Nanobody design against a Geomicrobium Cupin 2 conserved barrel domain-containing protein

Target sequence: MQIISIDASVGKETTIEDSTFLLTPIIRNAGHIRMVSIFLEEEQTIPYREASVDQLVIIVRGNGWVQVEDSEQTSLVPGQAAFFPEGEYHVIGTEEGLVAFIIEGVDLYDTIPLLYSR

Starting nanobody, numbered sequentially along the chain: EVQLLESGGGLVQPGGSLRLSCAASGFTLSEHYMSWVRQAPGKGPEWVSGIAGIEGDTYYADSVKGRFTISRDNSKNTLYLQMNSLRAEDTAVYYCARRWGYGGTRYSAYRGQGTLVTVSS

This is the structural model for those sequences.
Amino acid sequence: MQIISIDASVGKETTIEDSTFLLTPIIRNAGHIRMVSIFLEEEQTIPYREASVDQLVIIVRGNGWVQVEDSEQTSLVPGQAAFFPEGEYHVIGTEEGLVAFIIEGVDLYDTIPLLYSR
Amino acid sequence: EVQLLESGGGLVQPGGSLRLSCAASGFTLSEHYMSWVRQAPGKGPEWVSGIAGIEGDTYYADSVKGRFTISRDNSKNTLYLQMNSLRAEDTAVYYCARRWGYGGTRYSAYRGQGTLVTVSS
Repeated sequence: MQIISIDASVGKETTIEDSTFLLTPIIRNAGHIRMVSIFLEEEQTIPYREASVDQLVIIVRGNGWVQVEDSEQTSLVPGQAAFFPEGEYHVIGTEEGLVAFIIEGVDLYDTIPLLYSR
Repeated sequence: EVQLLESGGGLVQPGGSLRLSCAASGFTLSEHYMSWVRQAPGKGPEWVSGIAGIEGDTYYADSVKGRFTISRDNSKNTLYLQMNSLRAEDTAVYYCARRWGYGGTRYSAYRGQGTLVTVSS
């Protein structure tokens, strides 16, 4: 598991014509991917399961926590993402409810510069 | 199937240079993020440098910027680390790695056996 920021704090200044804004690239040069929204209510979890391929979980609204094997829970908020490599068992949960996007793909790691750039 | 074989380590004086090589087999090196990670005696592993697969962007730890250069020869499926202006604190076993970036996970990372670099007077 690896936690990354995908908000303005890591954004790159970008200008198109006279418009300037912050852009945070998340995925580039991806092959086949699957992307879904998940909606968890108060105190709900996605049960402990193995990532069948690389998986990126992006918090859109609310808050959540993630946990791998015997580790302590790691909190997640909007503007953060958790990356789970293929084969890693993990749990995703929330106390107050959350909305997240899940992106899955073979070798997704190689398409997410924020996992390996600094 | 995936194999990484490091070579080129040795004993060198401070200020000297070495070039490390990593022969990859079982996969196409240019399609994957590749890195060098080092482990000094009694310390945890430290990410040193990386190169993005498709675009070839290079990344360096602050401790090695300006002294080390990562490169690859895609026709030989080989990764390189040119190390210049070596210091005693660069003494470590150097590993060629796949999927081991800055702040990366070791769970799914591939690495070789390592090659020892000793910088000593």

All structures and binding outcomes here are predictions drawn from computed models, with nothing measured.

The first mutant puts tyrosine in place of Asp57, glutamate in place of Arg99 and isoleucine in place of Thr105. Asp57, in CDR2, forms a salt bridge with target Arg28. In CDR3, Arg99 pairs with target Asp54 and Asp107 and lies against Tyr109, while Thr105 has no lasting contact. Under these swaps, predicted binding is far worse, and the starting sequence remains the working design. No reliable bound arrangement emerges. An acid facing target aspartates is a plausible cause, but the swaps cannot be separated here.

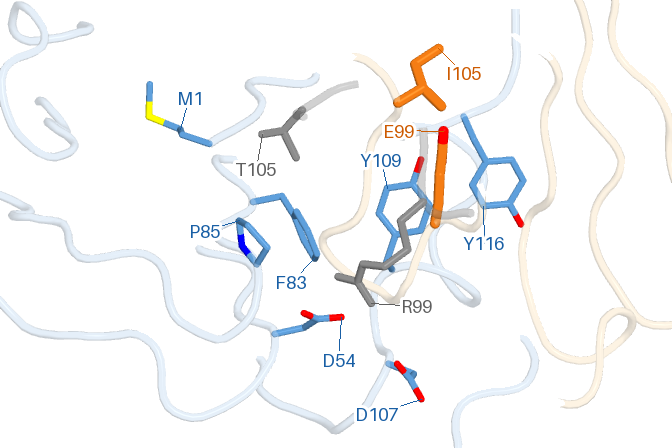
Glutamate in place of Arg99 and isoleucine in place of Thr105, overlaid on the starting pose near target Asp54, Asp107 and Tyr109, with old side chains gray, new ones orange and target residues blue. Only one of the repeated predictions is pictured each time, with dashes for its possible hydrogen bonds; the text follows the consensus of the predictions, so the two can differ.

Next come lysine in place of His32, threonine in place of Ile54 and arginine in place of Thr105. The binder's His32, in CDR1, hydrogen-bonds to target Asp110, its Ile54, in CDR2, touches target Asn29, and its Thr105 has no steady partner. When binding is modelled for this mutant, the result is a gain, and it becomes the working design. Lys32 keeps touching target Asp110 and adds a salt bridge to Asp107, Thr54 stays against target Asn29, and Arg105 reaches target Gln2. Elsewhere, binder Arg98 gains a salt bridge to target Asp110, and binder Tyr107 trades target Glu88 for Gln2 and Phe83. Extra positive charge beside the aspartates may help, though no swap is tested alone.

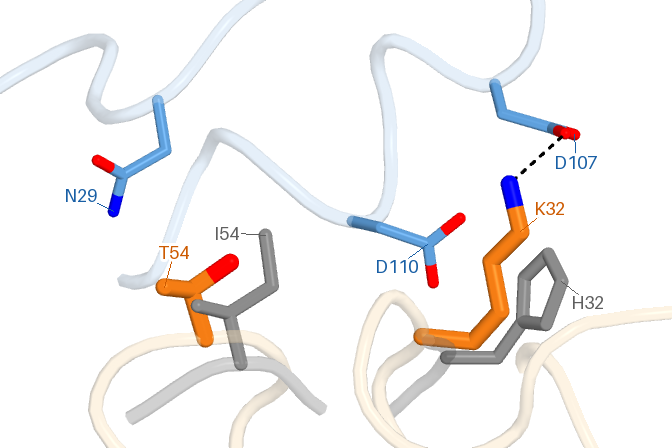
Lysine in place of His32 and threonine in place of Ile54, with target Asn29, Asp107 and Asp110.

Phenylalanine in place of Tyr33 alters a CDR1 residue that rests against target Tyr109 and Tyr116 and hydrogen-bonds through its backbone to Asp110. This swap, applied to the working design, yields a far looser predicted binder and is dropped. The model cannot place it with confidence. Only the hydroxyl is removed, which suggests that it matters. It bonds to the backbone of target Tyr116 in the starting model, although that bond is not evident in the working design.

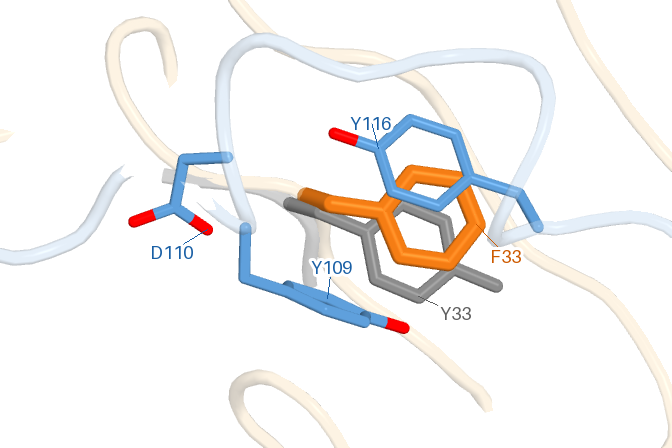
Phenylalanine in place of Tyr33, with target Tyr109, Asp110 and Tyr116.

Threonine in place of Arg105 restores the original residue where the arginine touches target Gln2. For this mutant, predicted affinity holds about steady, and the working design keeps Arg105. The threonine makes no stable contact, so touching Gln2 from here seems to be worth little. The earlier gain therefore probably comes from binder Lys32, Thr54 or both.

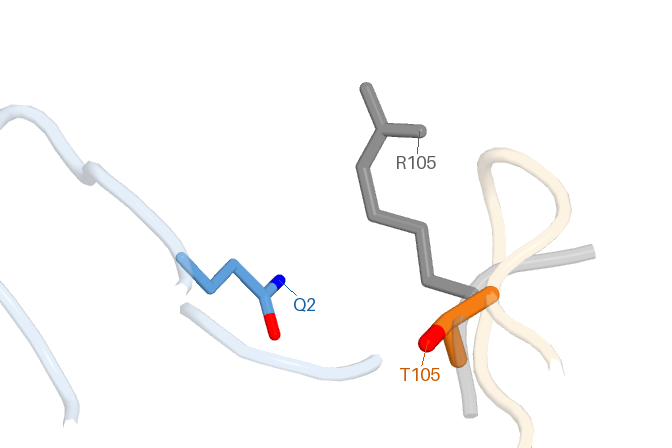
Threonine in place of Arg105, with target Gln2.

Another mutant combines histidine in place of Lys32, glycine in place of Arg99 and proline in place of Tyr102. Lys32 and Arg99 both pair with target Asp107, Arg99 also engages target Asp54 and Tyr109, and Tyr102, in CDR3, leans on target Arg118. Under these swaps, computed binding is much worse, and none is kept. No dependable complex is found. Lost positive charge could be responsible, as could a CDR3 loop reshaped by glycine and proline.

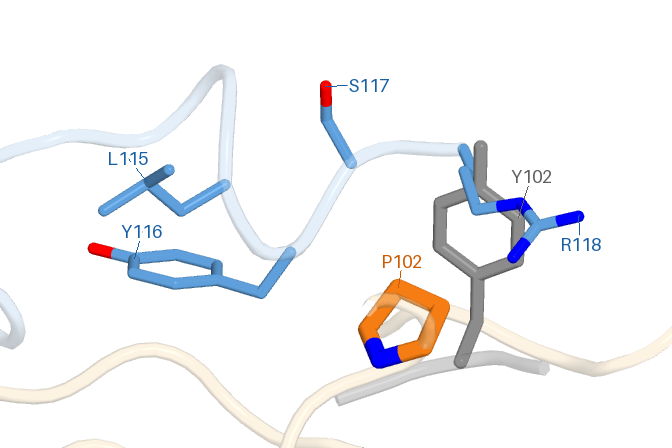
Proline in place of Tyr102, with target Tyr116, Ser117 and Arg118.

Histidine in place of Tyr102 puts a smaller, more polar ring where the tyrosine meets target Arg118. Modelling of this mutant's binding shows rough parity with the working design, which stays unchanged. His102 still touches target Arg118, hydrogen-bonds to its backbone, and forms a backbone-to-backbone bond with target Tyr116. Binder Arg106 picks up target Gln2 and Tyr109, while binder Tyr107 loses those residues and Phe83. The gains and losses may simply cancel.

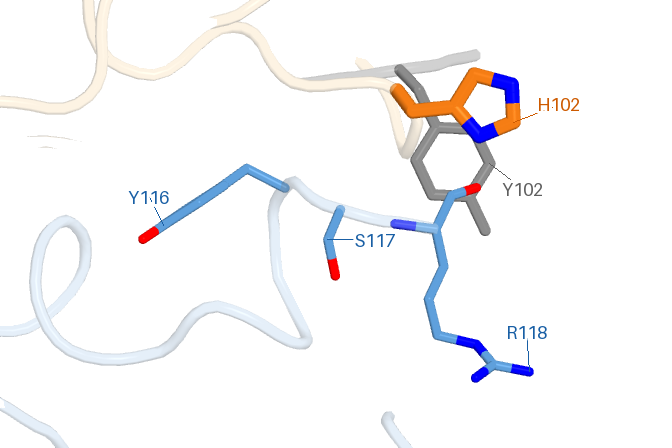
Histidine in place of Tyr102, with target Tyr116, Ser117 and Arg118.

Tryptophan in place of Tyr33 enlarges the binder ring that lies against target Tyr109 and Tyr116. Applied to the working design, the swap yields a much looser binder in the prediction and is set aside. Its placement on the target is uncertain. Since phenylalanine also fares badly, an aromatic ring alone appears insufficient, and the site may need tyrosine's particular shape and hydroxyl.

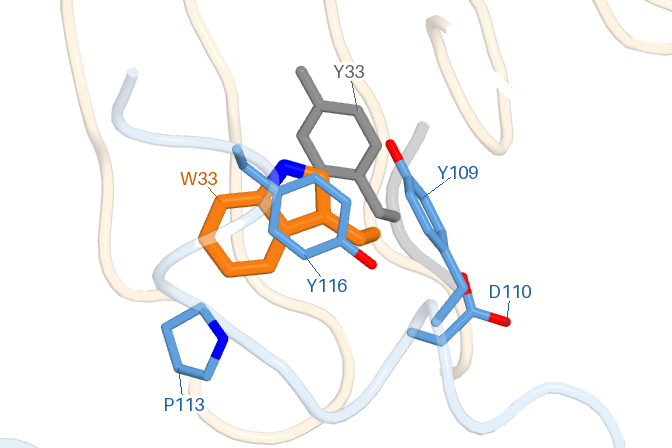
Tryptophan in place of Tyr33, with target Tyr109, Pro113 and Tyr116.

Glycine in place of Arg99, now alone, removes the binder side chain that bridges target Asp54 and Asp107 and lies along Tyr109. For this mutant, predicted affinity declines steeply, so Arg99 stays. The model settles on no trustworthy complex, probably because the salt bridges are gone, though added loop flexibility may contribute. This swap would be enough to account for the loss in the earlier proline-containing mutant, leaving proline's own effect unknown.

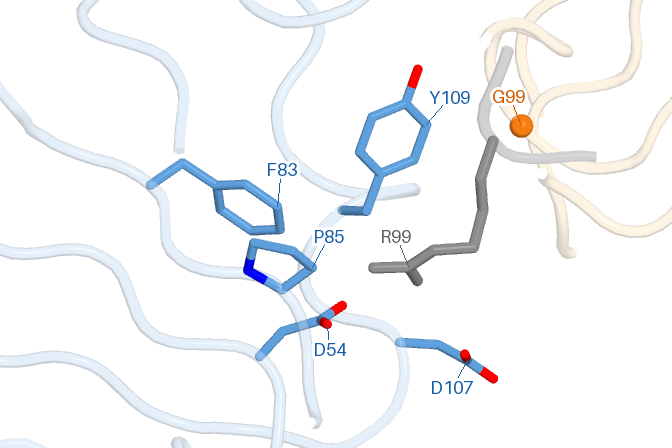
Glycine in place of Arg99, overlaid on the working design's pose, with target Asp54, Asp107 and Tyr109.

Leucine in place of Ala52 adds bulk in CDR2, where the alanine sits against target Tyr116. Under this swap, modelled binding is far worse, and the alanine is retained. There is no reliable structure to inspect, but a likely explanation is that the space beside Tyr116 fits a methyl group and little more.

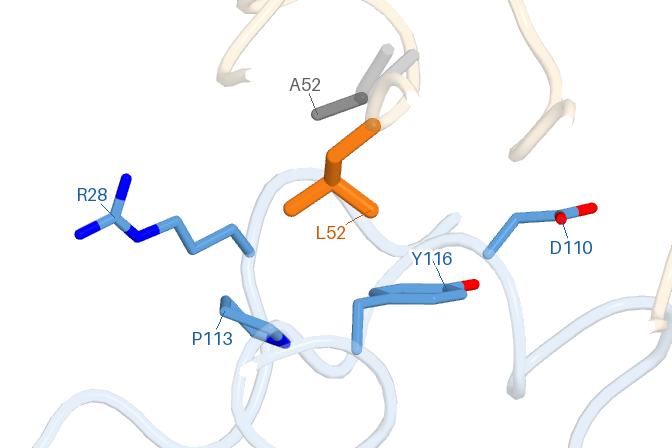
Leucine in place of Ala52, with target Arg28, Pro113 and Tyr116.

The next mutant has histidine in place of Lys32, aspartate in place of Trp100 and lysine in place of Ser108. Lys32 pairs with target Asp107, while in CDR3 Trp100 only grazes target Tyr109 and Ser108 only brushes target Glu86. When its binding is computed, the result is a large loss relative to the working design, and the swaps are discarded. The mutant finds no convincing position on the target. Removing a positive charge and adding an acid near the target's aspartates may hurt, or Trp100 may support the loop's shape.

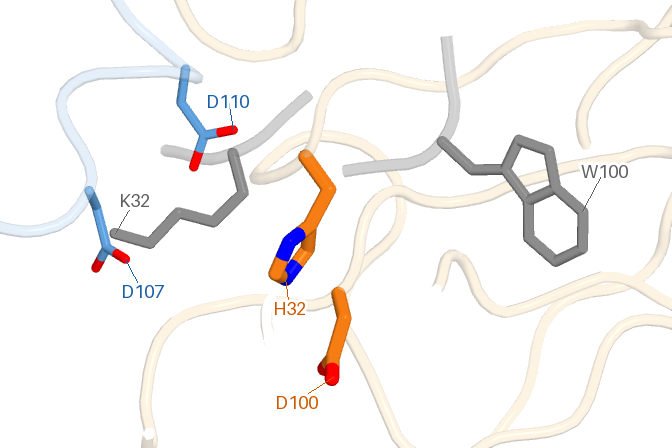
Histidine in place of Lys32 and aspartate in place of Trp100, with target Asp107 and Asp110.

Tyrosine in place of Arg99 sets a large neutral residue where the arginine meets target Asp54, Asp107 and Tyr109. This swap yields a binder predicted to be far looser and is not carried forward. Its contacts cannot be assigned reliably. A ring could in principle lie against Tyr109 but cannot form salt bridges, so bulk seems a poor substitute for charge.

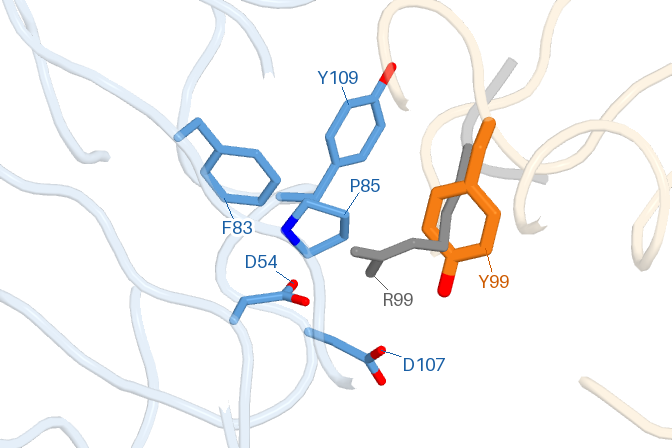
Tyrosine in place of Arg99, with target Asp54, Asp107 and Tyr109.

Threonine in place of Tyr59 shortens a CDR2 side chain that touches target Tyr116 and Ser117. For this mutant, expected affinity stays about level, and the working design keeps Tyr59. Thr59 has no persistent contact with the target, which suggests that the tyrosine's packing contributes little. A residue can sit in an interface without carrying it.

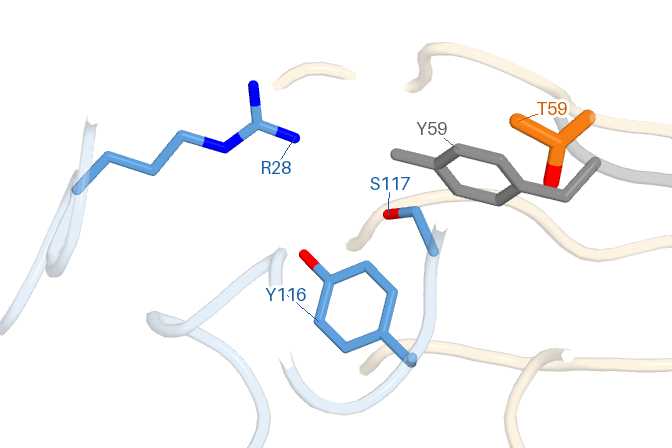
Threonine in place of Tyr59, with target Arg28, Tyr116 and Ser117.

Glutamate in place of Arg99, on its own, reverses the binder charge paired with target Asp54 and Asp107. Under this swap, predicted binding is far worse, and the arginine remains. No credible bound structure results. Repulsion is likely, but the losses with glycine and tyrosine suggest that removing arginine is already enough. This swap alone could also explain the first mutant's result.

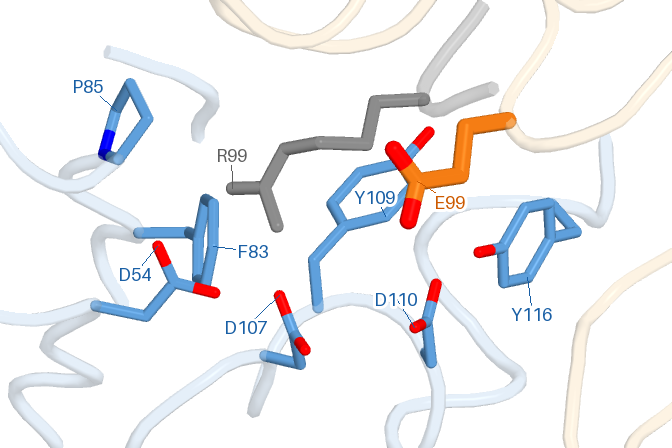
Glutamate in place of Arg99, with target Asp54, Asp107 and Tyr109.

A CDR3 mutant carries histidine in place of Arg98, tryptophan in place of Arg99 and isoleucine in place of Tyr107. Arg98 pairs with target Asp107 and Asp110, and Arg99 with target Asp54 and Asp107. Binder Tyr107 hydrogen-bonds to target Gln2 and touches Met1, Phe83, Pro85 and Tyr109. Modelling of its binding shows a heavy loss against the working design, which stands. The complex is too uncertain to read. Losing Arg99 is probably sufficient, so little can be concluded about the other swaps.

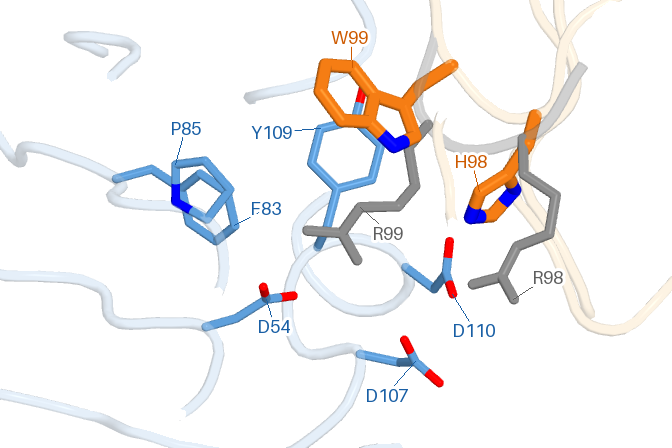
Tryptophan in place of Arg99 and histidine in place of Arg98, with target Asp54, Asp107 and Asp110.

Alanine in place of Tyr102 removes the binder ring that rests on target Arg118. Applied to the working design, it yields a tighter predicted binder and is carried forward. Ala102 still touches Arg118 and forms a backbone-to-backbone hydrogen bond with target Tyr116, while binder Gly103 bonds in the same way to Arg118. A small side chain may let the loop lie closely along the end of the target chain. Histidine makes the Tyr116 bond too without a net gain, so the difference may be that alanine leaves binder Tyr107 against target Gln2, Phe83 and Tyr109.

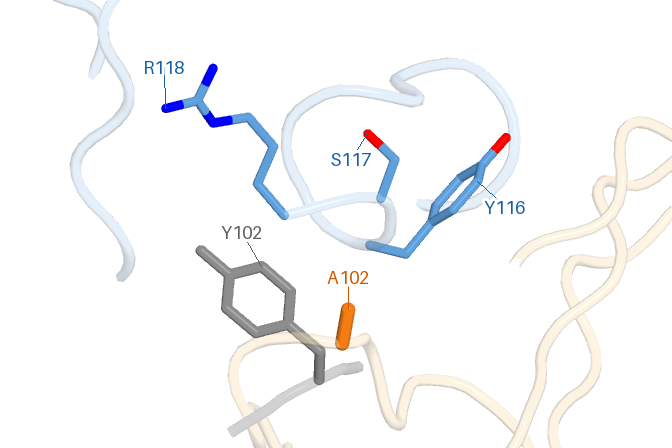
Alanine in place of Tyr102, with target Tyr116, Ser117 and Arg118.

Another mutant brings together aspartate in place of Lys32, asparagine in place of Tyr33 and aspartate in place of Glu55. Lys32 pairs with target Asp107, Tyr33 lies against target Tyr109 and Tyr116, and Glu55, in CDR2, forms a salt bridge with target Arg28. For this mutant, computed affinity declines sharply, and the swaps are dropped. No well-defined complex is predicted. An acid facing Asp107, the missing ring and a shorter reach toward Arg28 could each contribute.

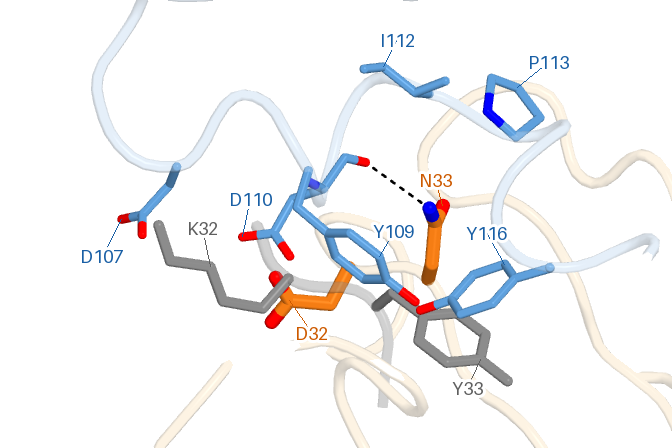
Asparagine in place of Tyr33 and aspartate in place of Lys32, with target Asp107, Tyr109, Asp110 and Tyr116.

The best design overall has lysine in place of His32, threonine in place of Ile54, alanine in place of Tyr102 and arginine in place of Thr105. It is predicted to bind far better than the starting nanobody, with moderate confidence in the modelled interface.

Final sequence: EVQLLESGGGLVQPGGSLRLSCAASGFTLSEKYMSWVRQAPGKGPEWVSGIAGTEGDTYYADSVKGRFTISRDNSKNTLYLQMNSLRAEDTAVYYCARRWGAGGRRYSAYRGQGTLVTVSS

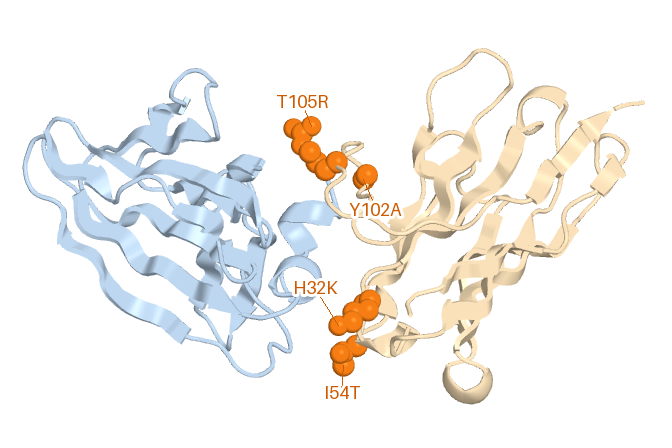
The whole final complex, with the target pale blue, the binder pale orange and the side chains that differ from the start as orange spheres.

The predictions favor a binder that brings positive charge to the target's acidic patch of Asp54, Asp107 and Asp110. Binder Arg99 is the clearest requirement, with Lys32 and Arg98 supported by their contacts and by combined swaps only. Against target Tyr109 and Tyr116, the models prefer tyrosine specifically at binder position 33, along with a small residue such as alanine at 52. Alanine is also favored at 102, where CDR3 pairs its backbone with target Tyr116 and Arg118. The best design keeps Glu55 and Asp57 opposite target Arg28, and Tyr107 against target Phe83 and Pro85, though none of these is tested alone. Binder positions 59 and 105 each tolerate threonine. The changes to avoid are neutral or acidic residues at 99, other aromatic rings at 33, added bulk at 52 and, less certainly, new acids near the target's aspartates.